Interviewer: The target is a DUF2691 family protein from Bacillaceae, with this sequence: MSHKRGVLFEIPNGYGRFLLDMLKPVEPADFNWLLADGECYLVENGELSDENLFPQDPQVMTGEAFKKRLEDARYYLIFADLKAFPKDGHPEDVSTYESYMKSSCELIVLTADSSFVTIYCKDQKKLELLYQNAKDCGFKRIEYITDHNDARTGMHV

The starting design is a 67-residue minibinder: MSEPLAEKEVELEDGTIVNLRLMPNVVLISLESEENAASRTREESRALRARHAEEIAELAEELEAEA

A model of the two together, with the target as the first chain:
Amino acid sequence: MSHKRGVLFEIPNGYGRFLLDMLKPVEPADFNWLLADGECYLVENGELSDENLFPQDPQVMTGEAFKKRLEDARYYLIFADLKAFPKDGHPEDVSTYESYMKSSCELIVLTADSSFVTIYCKDQKKLELLYQNAKDCGFKRIEYITDHNDARTGMHV
Amino acid sequence: MSEPLAEKEVELEDGTIVNLRLMPNVVLISLESEENAASRTREESRALRARHAEEIAELAEELEAEA
């Protein structure tokens, strides 16, 4: 069988905690996270605000702080570019699948256009759990990404 | 998960699918195109939205009228 690189799926076009939901099996607190400039607006009292969940400039956040941020908020997720590194690794951005594979980056979450999620994950057991978790969450059109079907040219949005 | 007041999904002439969800103070819009579904960038998404801006606005108005 072809090597599995990741999983892709659709989240609802709506408000929620979908980043926390989709990442549950990998335990965000176990990593340091490189957070690129995303568009993910907080929802307060049922209303969309102009406050961004993500920092304006790319920065590294501890997994504990990142997880708490995802737990404490509801949001509308439009774009995300998140890269997970082991706590003793050297966080640095990666732009291609080849550079990602050569780096210490263990997981990449890319979200586009409010619904379309791609997660790359080196750990095959965690990848299987991410796939099953997406099903358990009720996300749609869940597919593995393999060496043969990956159309993506860059590891960012 | 918040429930929308109304929702619809429409396929445009070029195959683009528009998903609209009416919330109390905003219409949430997501677009899907076969050309870039797996690798859509911010720039590609914005270009797709701009290409269809008038049609999207009409669909949003229709959805508001239905509610």
């Amino acid at each position: 069988m072809s090597h599995k690189r990741g999983v892709l799926f659709e989240i609802p076009n709506g408000y929620g905690r979908f980043l926390l939901d989709m990442l549950k099996p990998v335990e965000p607190a176990d990593f340091n996270w490189l957070l690129a400039d995303g568009e993910c607006y907080l929802v307060e009292n049922g209303e969309l605000s102009d406050e961004n969940l993500f920092p304006q400039d790319p920065q590294v956040m501890t997994g504990e702080a990142f997880k708490k941020r995802l737990e404490d908020a509801r949001y509308y997720l439009i774009f995300a570019d998140l890269k997970a590194f082991p706590k003793d690794g050297h966080p640095e951005d990666v732009s291609t699948y080849e550079s990602y594979m050569k780096s210490s980056c263990e997981l990449i979450v890319l979200t586009a256009d409010s619904s379309f999620v791609t997660i790359y994950c080196k750990d095959q057991k965690k990848l299987e759990l991410l796939y099953q978790n997406a099903k358990d969450c009720g996300f749609k059109r869940i597919e593995y990404i393999t060496d043969h079907n990956d159309a993506r040219t860059g590891m960012h949005v | 998960m918040s429930e929308p007041l109304a929702e619809k999904e429409v396929e445009l002439e070029d195959g683009t699918i528009v998903n609209l969800r009416l919330m109390p103070n905003v219409v949430l819009i997501s677009l899907e195109s076969e050309e870039n579904a797996a690798s859509r960038t911010r720039e590609e998404s914005r270009a797709l939205r701009a290409r269809h801006a008038e049609e999207i606005a009409e669909l949003a108005e229709e959805l508001e009228a239905e509610a």

Where do they meet?

Designer: Every structure and outcome here comes from prediction, with no binding measured. The modelled site spans target strands carrying E10, E39, Y76, F79 and F116, and loops that include N13, Y15, D113 and R141. The binder covers it mainly with its second and third strands, a long loop and the start of its helix. Each design is compared with the parent sequence, meaning the best one so far.

Interviewer: What does L31→H do, in the binder's third strand?

Designer: It is predicted to bind far worse, so leucine stays. L31 only grazes the target's D113 and F116, yet with histidine the binder cannot be placed reliably. Such light contacts don't explain the loss, though leucine may support the binder's own fold.

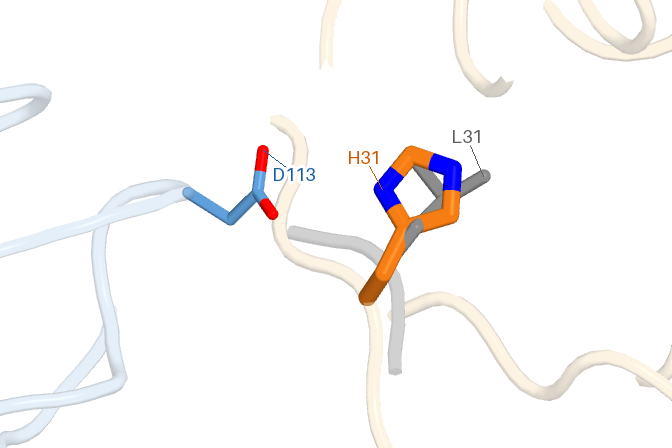
Binder change L31→H beside target D113, with the old side chain gray, the new one orange and target residues blue. The close-ups each come from a single predicted structure, whose polar contacts are dashed; a bond that most other predictions lack is treated as absent in the text.

Interviewer: And R42→H, in the helix?

Designer: Predicted binding is worse, and the parent sequence stands. R42 forms a salt bridge with the target's E39, hydrogen-bonds to the backbone of its D37 and rests against its F79. Histidine keeps only the F79 contact, probably because it lacks arginine's reach and dependable positive charge.

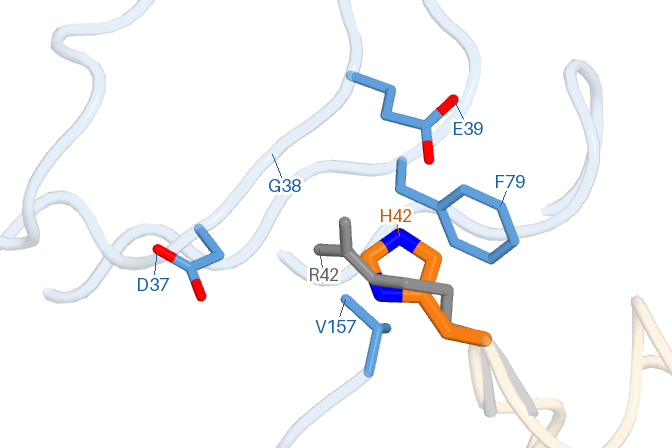
Binder change R42→H with target D37, G38, E39, F79 and V157.

Interviewer: What about I29→Q, in the third strand?

Designer: That design is predicted to bind far worse and is dropped. I29 just brushes the target's N13, Y76 and S114, and glutamine leaves no trustworthy model of the complex. A polar side chain may unsettle the strand, but the contacts don't show the cause.

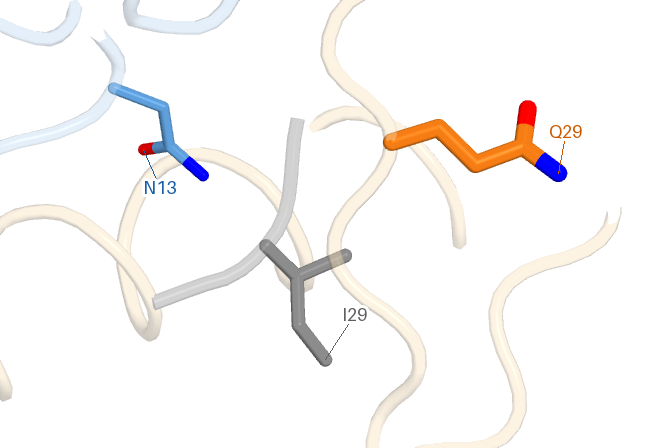
Binder change I29→Q near target N13, with the variant laid onto the parent's pose.

Interviewer: How does R49→H fare, further along the helix?

Designer: It is predicted to bind better, and becomes the parent sequence. Arginine's salt bridge with the target's D113 gives way to a hydrogen bond from histidine. The shorter side chain may fit more comfortably there, although that exchange alone doesn't account for the gain.

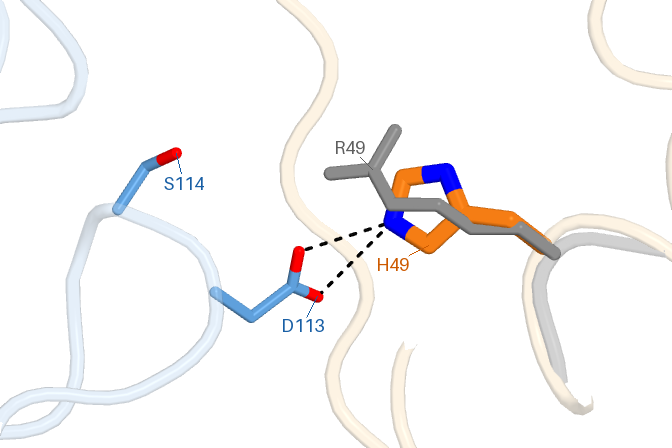
Binder change R49→H with target D113 and S114.

Interviewer: What happens with N25→H, in the loop before the third strand?

Designer: Predicted binding is about the same, so N25 remains. Asparagine makes only glancing contact with the target's E47, while histidine hydrogen-bonds to it. A new hydrogen bond can be worth little, perhaps because it replaces bonds to water.

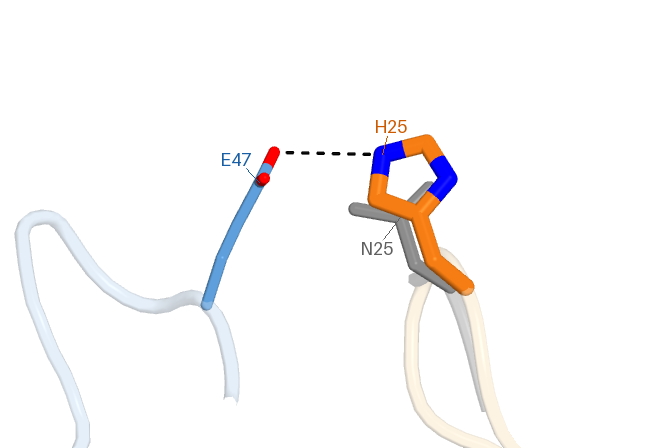
Binder change N25→H beside target E47.

Interviewer: And S30→I, within that strand?

Designer: The prediction is far worse binding, and serine stays. S30 lies against the target's N13 and hydrogen-bonds to its S115 and D113 backbone. Isoleucine touches target N13, S114, S115 and F116 without those bonds. The binder's H49 and L31 backbone also lose their hydrogen bonds to D113, suggesting that the added bulk displaces neighbouring residues.

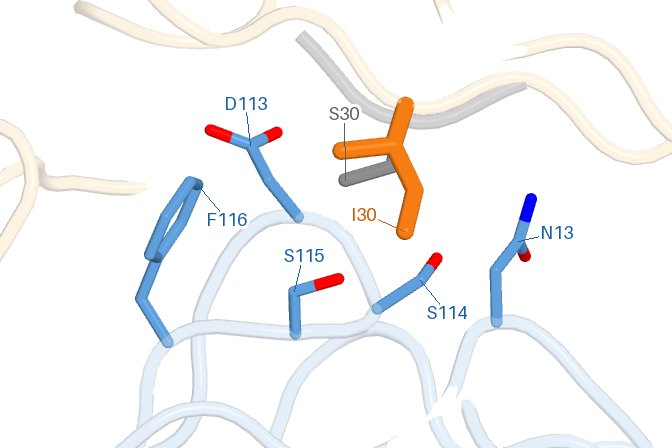
Binder change S30→I with target N13, D113, S114, S115 and F116.

Interviewer: What comes of L28→V, on the same strand?

Designer: Valine is predicted to bind far worse, so it isn't kept. L28 nestles against the target's N13, Y15 and Y76, with a backbone hydrogen bond to N13. The variant has no dependable placement. Valine is shorter and branches closer to the backbone, so it may fit this surface poorly despite being hydrophobic.

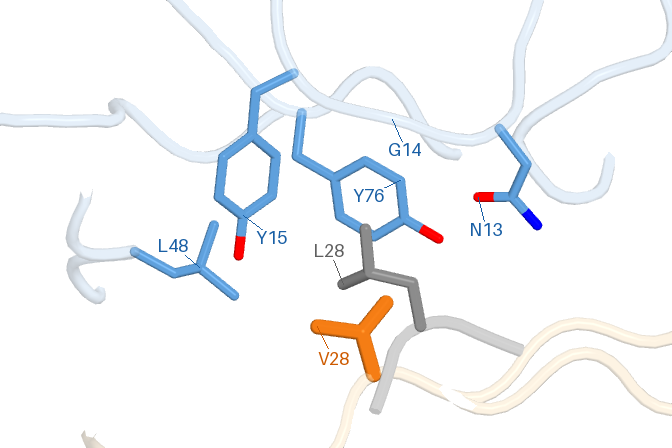
Binder change L28→V with target N13, G14, Y15, L48 and Y76.

Interviewer: How about an aromatic ring in that strand, S30→F?

Designer: This is also predicted to bind far worse, leaving the parent sequence in place. Phenylalanine contacts the target's N13, D113, S115 and F116 but gives up serine's hydrogen bonds. Backbone bonds from binder L28 to target N13 and from binder L31 to target D113 disappear, and binder E32 leaves target F116. Crowding again seems likely.

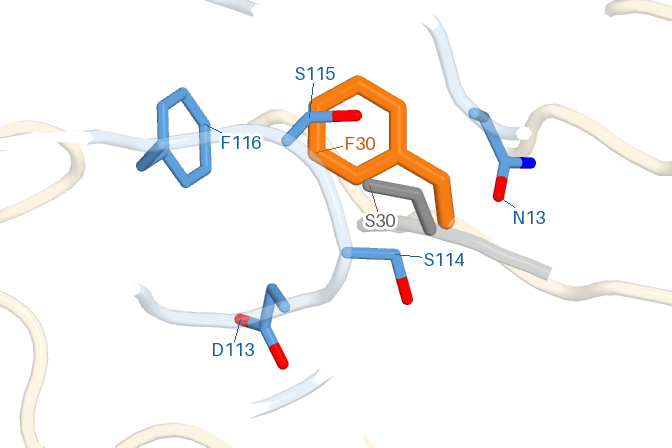
Binder change S30→F with target N13, D113, S114, S115 and F116.

Interviewer: What if E32→R in the third strand comes with S45→N in the helix?

Designer: Together they are predicted to bind better, and both enter the parent sequence. E32 forms a salt bridge with the target's R141 but sits near its like-charged E10. Arginine reverses that arrangement, pairing with E10 while lying near R141, and still touches target F116. N45, like serine, contacts target F79 and hydrogen-bonds to target D113. The binder's R46 loses its salt bridge with target E39. This design alone can't assign the credit to either change.

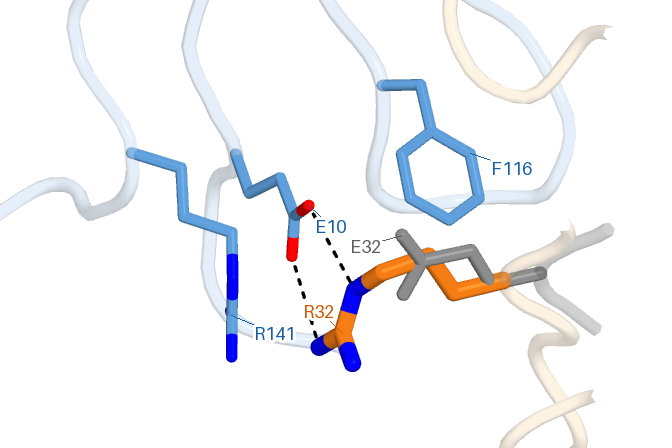
Binder change E32→R with target E10, F116 and R141.

Interviewer: What does the strand change L28→N do?

Designer: It makes predicted binding worse, so leucine is retained. Asparagine keeps the backbone bond to the target's N13, touches its Y76 and hydrogen-bonds to its Y15. However, leucine's close fit against N13 and Y15 goes, as does a hydrogen bond that binder N25 makes to target E47 in the parent sequence. Taken with valine, this suggests that leucine's shape matters along with its nonpolar character.

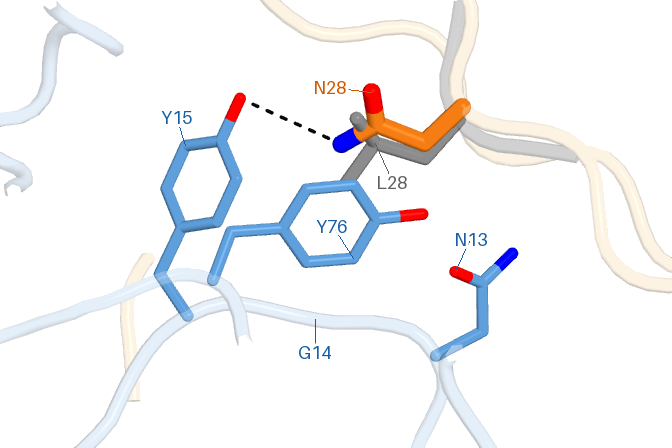
Binder change L28→N with target N13, G14, Y15 and Y76.

Interviewer: And M23→F in the second strand, with L31→I in the third?

Designer: The pair is predicted to bind far worse, and neither is carried forward. In the parent sequence, M23 leans on the target's Y15 and the L31 backbone hydrogen-bonds to target D113. The new complex is too uncertain for its contacts to be read, and either change could be responsible.

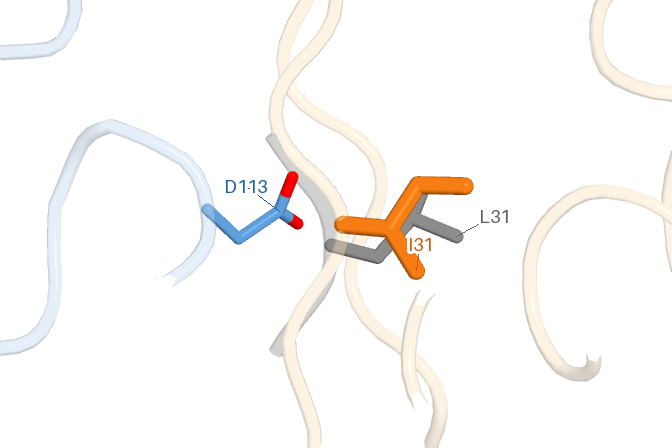
Binder change L31→I near target D113, with the variant laid onto the parent's pose.

Interviewer: Where does S30→V, in the third strand, come out?

Designer: About level in predicted binding, so the parent sequence keeps serine. Valine trades serine's hydrogen bonds for a fit against the target's N13, S115 and F116. Binder V26 gains contact with target L48, while binder S2 loses target Y15 and binder N25 loses its bond to target E47. Serine's bonds thus appear replaceable, and size may be the trouble with isoleucine and phenylalanine, though those changes belong to an earlier parent sequence.

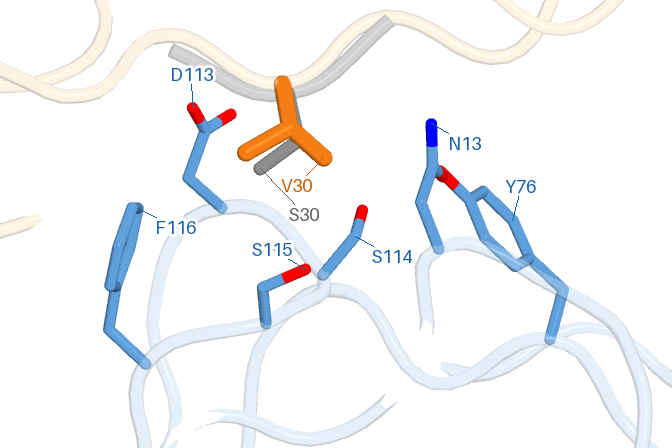
Binder change S30→V with target N13, Y76, D113, S114, S115 and F116.

Interviewer: Suppose R32→E restores the strand's glutamate while N45 stays?

Designer: Then the design is predicted to bind worse, and arginine remains. Glutamate keeps contact with the target's F116 and regains the salt bridge to its R141, but again sits near its negative E10. This isolates position 32 and suggests that pairing with E10 is worth more than pairing with R141. Whether N45 helps remains open.

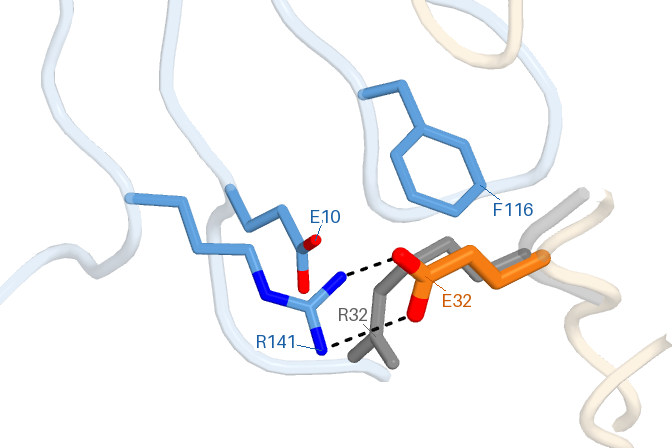
Binder change R32→E with target E10, F116 and R141.

Interviewer: What about I29→L, on the same strand?

Designer: Predicted binding is essentially unchanged, and I29 stays. Either side chain only skims the target's N13, Y76, D113 and S114. Since leucine is tolerated and glutamine is not, the position probably needs hydrophobic character, perhaps for the binder's own core.

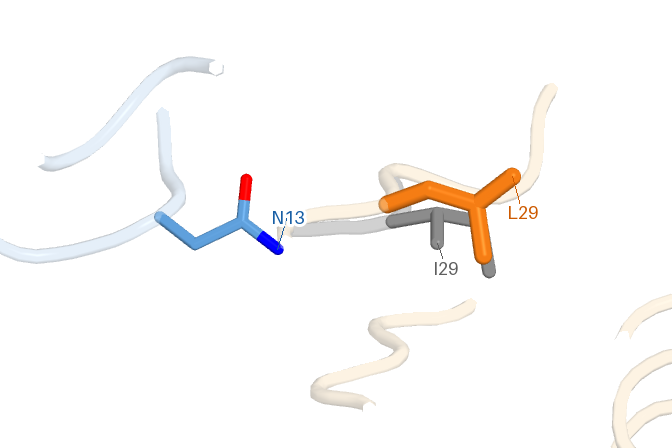
Binder change I29→L near target N13.

Interviewer: How do R32→T in the strand and R42→N in the helix fare together?

Designer: They are predicted to bind far worse, so both arginines stay. T32 still touches the target's F116 and N42 its F79, but the salt bridges to target E10 and E39 vanish, along with hydrogen bonds to the target backbone at D37 and G38. Binder L28 also loses its backbone bond to target N13, and binder S2 leaves target Y15 as binder M1 meets target P12. Losing the charge pairs plausibly matters, but the changes' effects can't be separated.

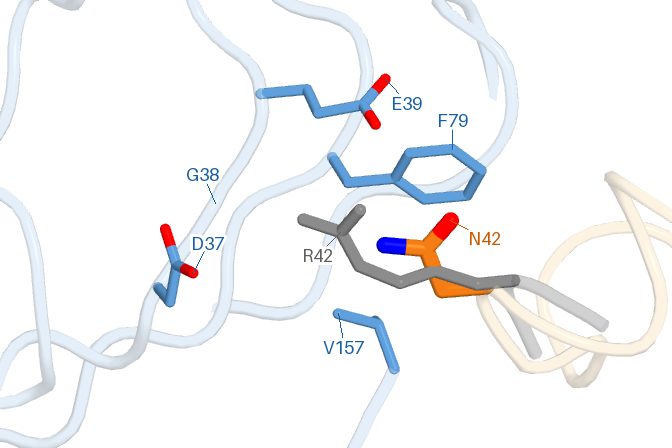
Binder change R42→N with target D37, G38, E39, F79 and V157.

Interviewer: And R40→M in the long loop, combined with R42→A in the helix?

Designer: Worse binding is predicted, and neither is adopted. M40 settles against the target's A112 and F116 in place of arginine's salt bridge to its D113. A42 retains target F79 but loses the polar links to D37, G38 and E39. Nonpolar contact apparently doesn't make up for what the arginines jointly provide.

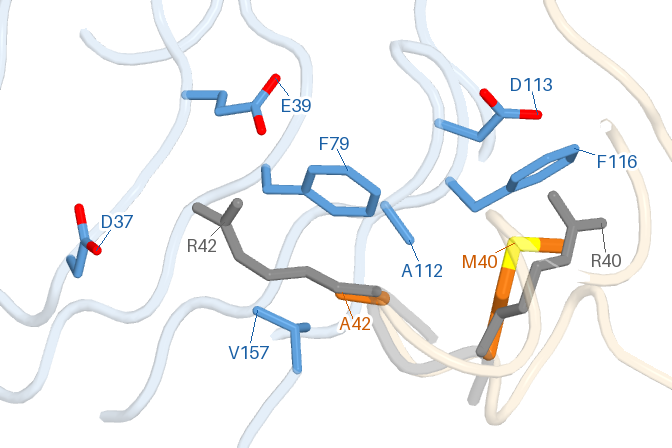
Binder changes R40→M and R42→A with target D37, E39, F79, A112, D113 and F116.

Interviewer: What does reversing that loop charge do, with R40→E?

Designer: It is predicted to bind worse, so R40 stays. The salt bridge with the target's D113 is lost, and E40 instead hydrogen-bonds to target R152, T153 and G154. Binder N36 gains contact with target F116, while binder N25 loses its bond to target E47. The new contacts seem to be worth less than a positive charge beside D113.

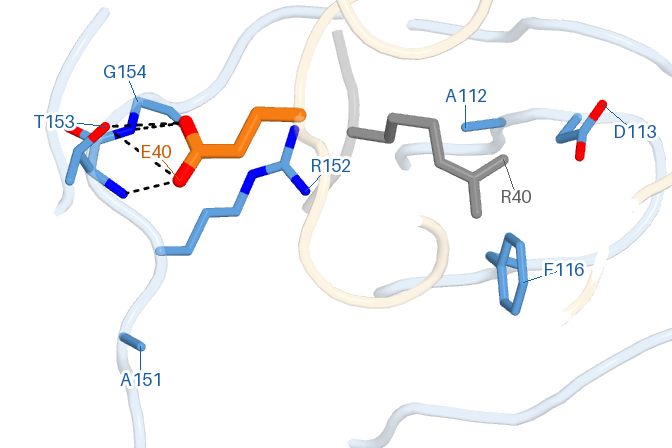
Binder change R40→E with target D113, F116, R152, T153 and G154.

Interviewer: Which design is best overall?

Designer: The one carrying E32→R, S45→N and R49→H. It is predicted to bind far better than the start, and its interface is modelled with confidence. Its sequence is: MSEPLAEKEVELEDGTIVNLRLMPNVVLISLRSEENAASRTREENRALHARHAEEIAELAEELEAEA

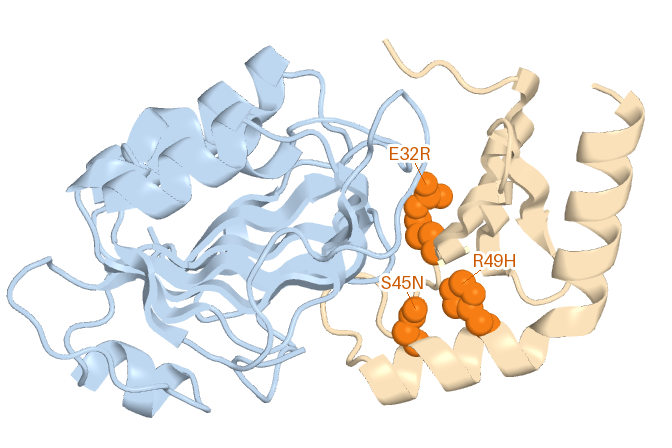
The whole final complex, with the target pale blue, the binder pale orange and the side chains from E32→R, S45→N and R49→H as orange spheres.

Interviewer: So what does this target want from a binder?

Designer: The predictions favor long, positive side chains facing its acidic residues: binder R32 at target E10, R40 at target D113, and R42 at target E39 and the nearby backbone. Positive charge isn't best everywhere, though. At binder position 49, a histidine hydrogen-bonding to D113 is preferred to arginine. Binder N45 bonds to the same aspartate, with no separate benefit established.

Along the binder's third strand, they favor leucine at 28 against the target's N13, Y15 and Y76, isoleucine or leucine at 29, a small residue such as serine or valine at 30, and keeping leucine at 31. That stretch supplies backbone hydrogen bonds to target N13 and D113.

For predicted binding, the things to avoid in the binder are bulk at 30, valine or asparagine at 28, glutamate at 32 or 40, and giving up arginine at 42. Glutamine at 29 and histidine at 31 are also strongly disfavored, even though the residues they replace make little contact with the target.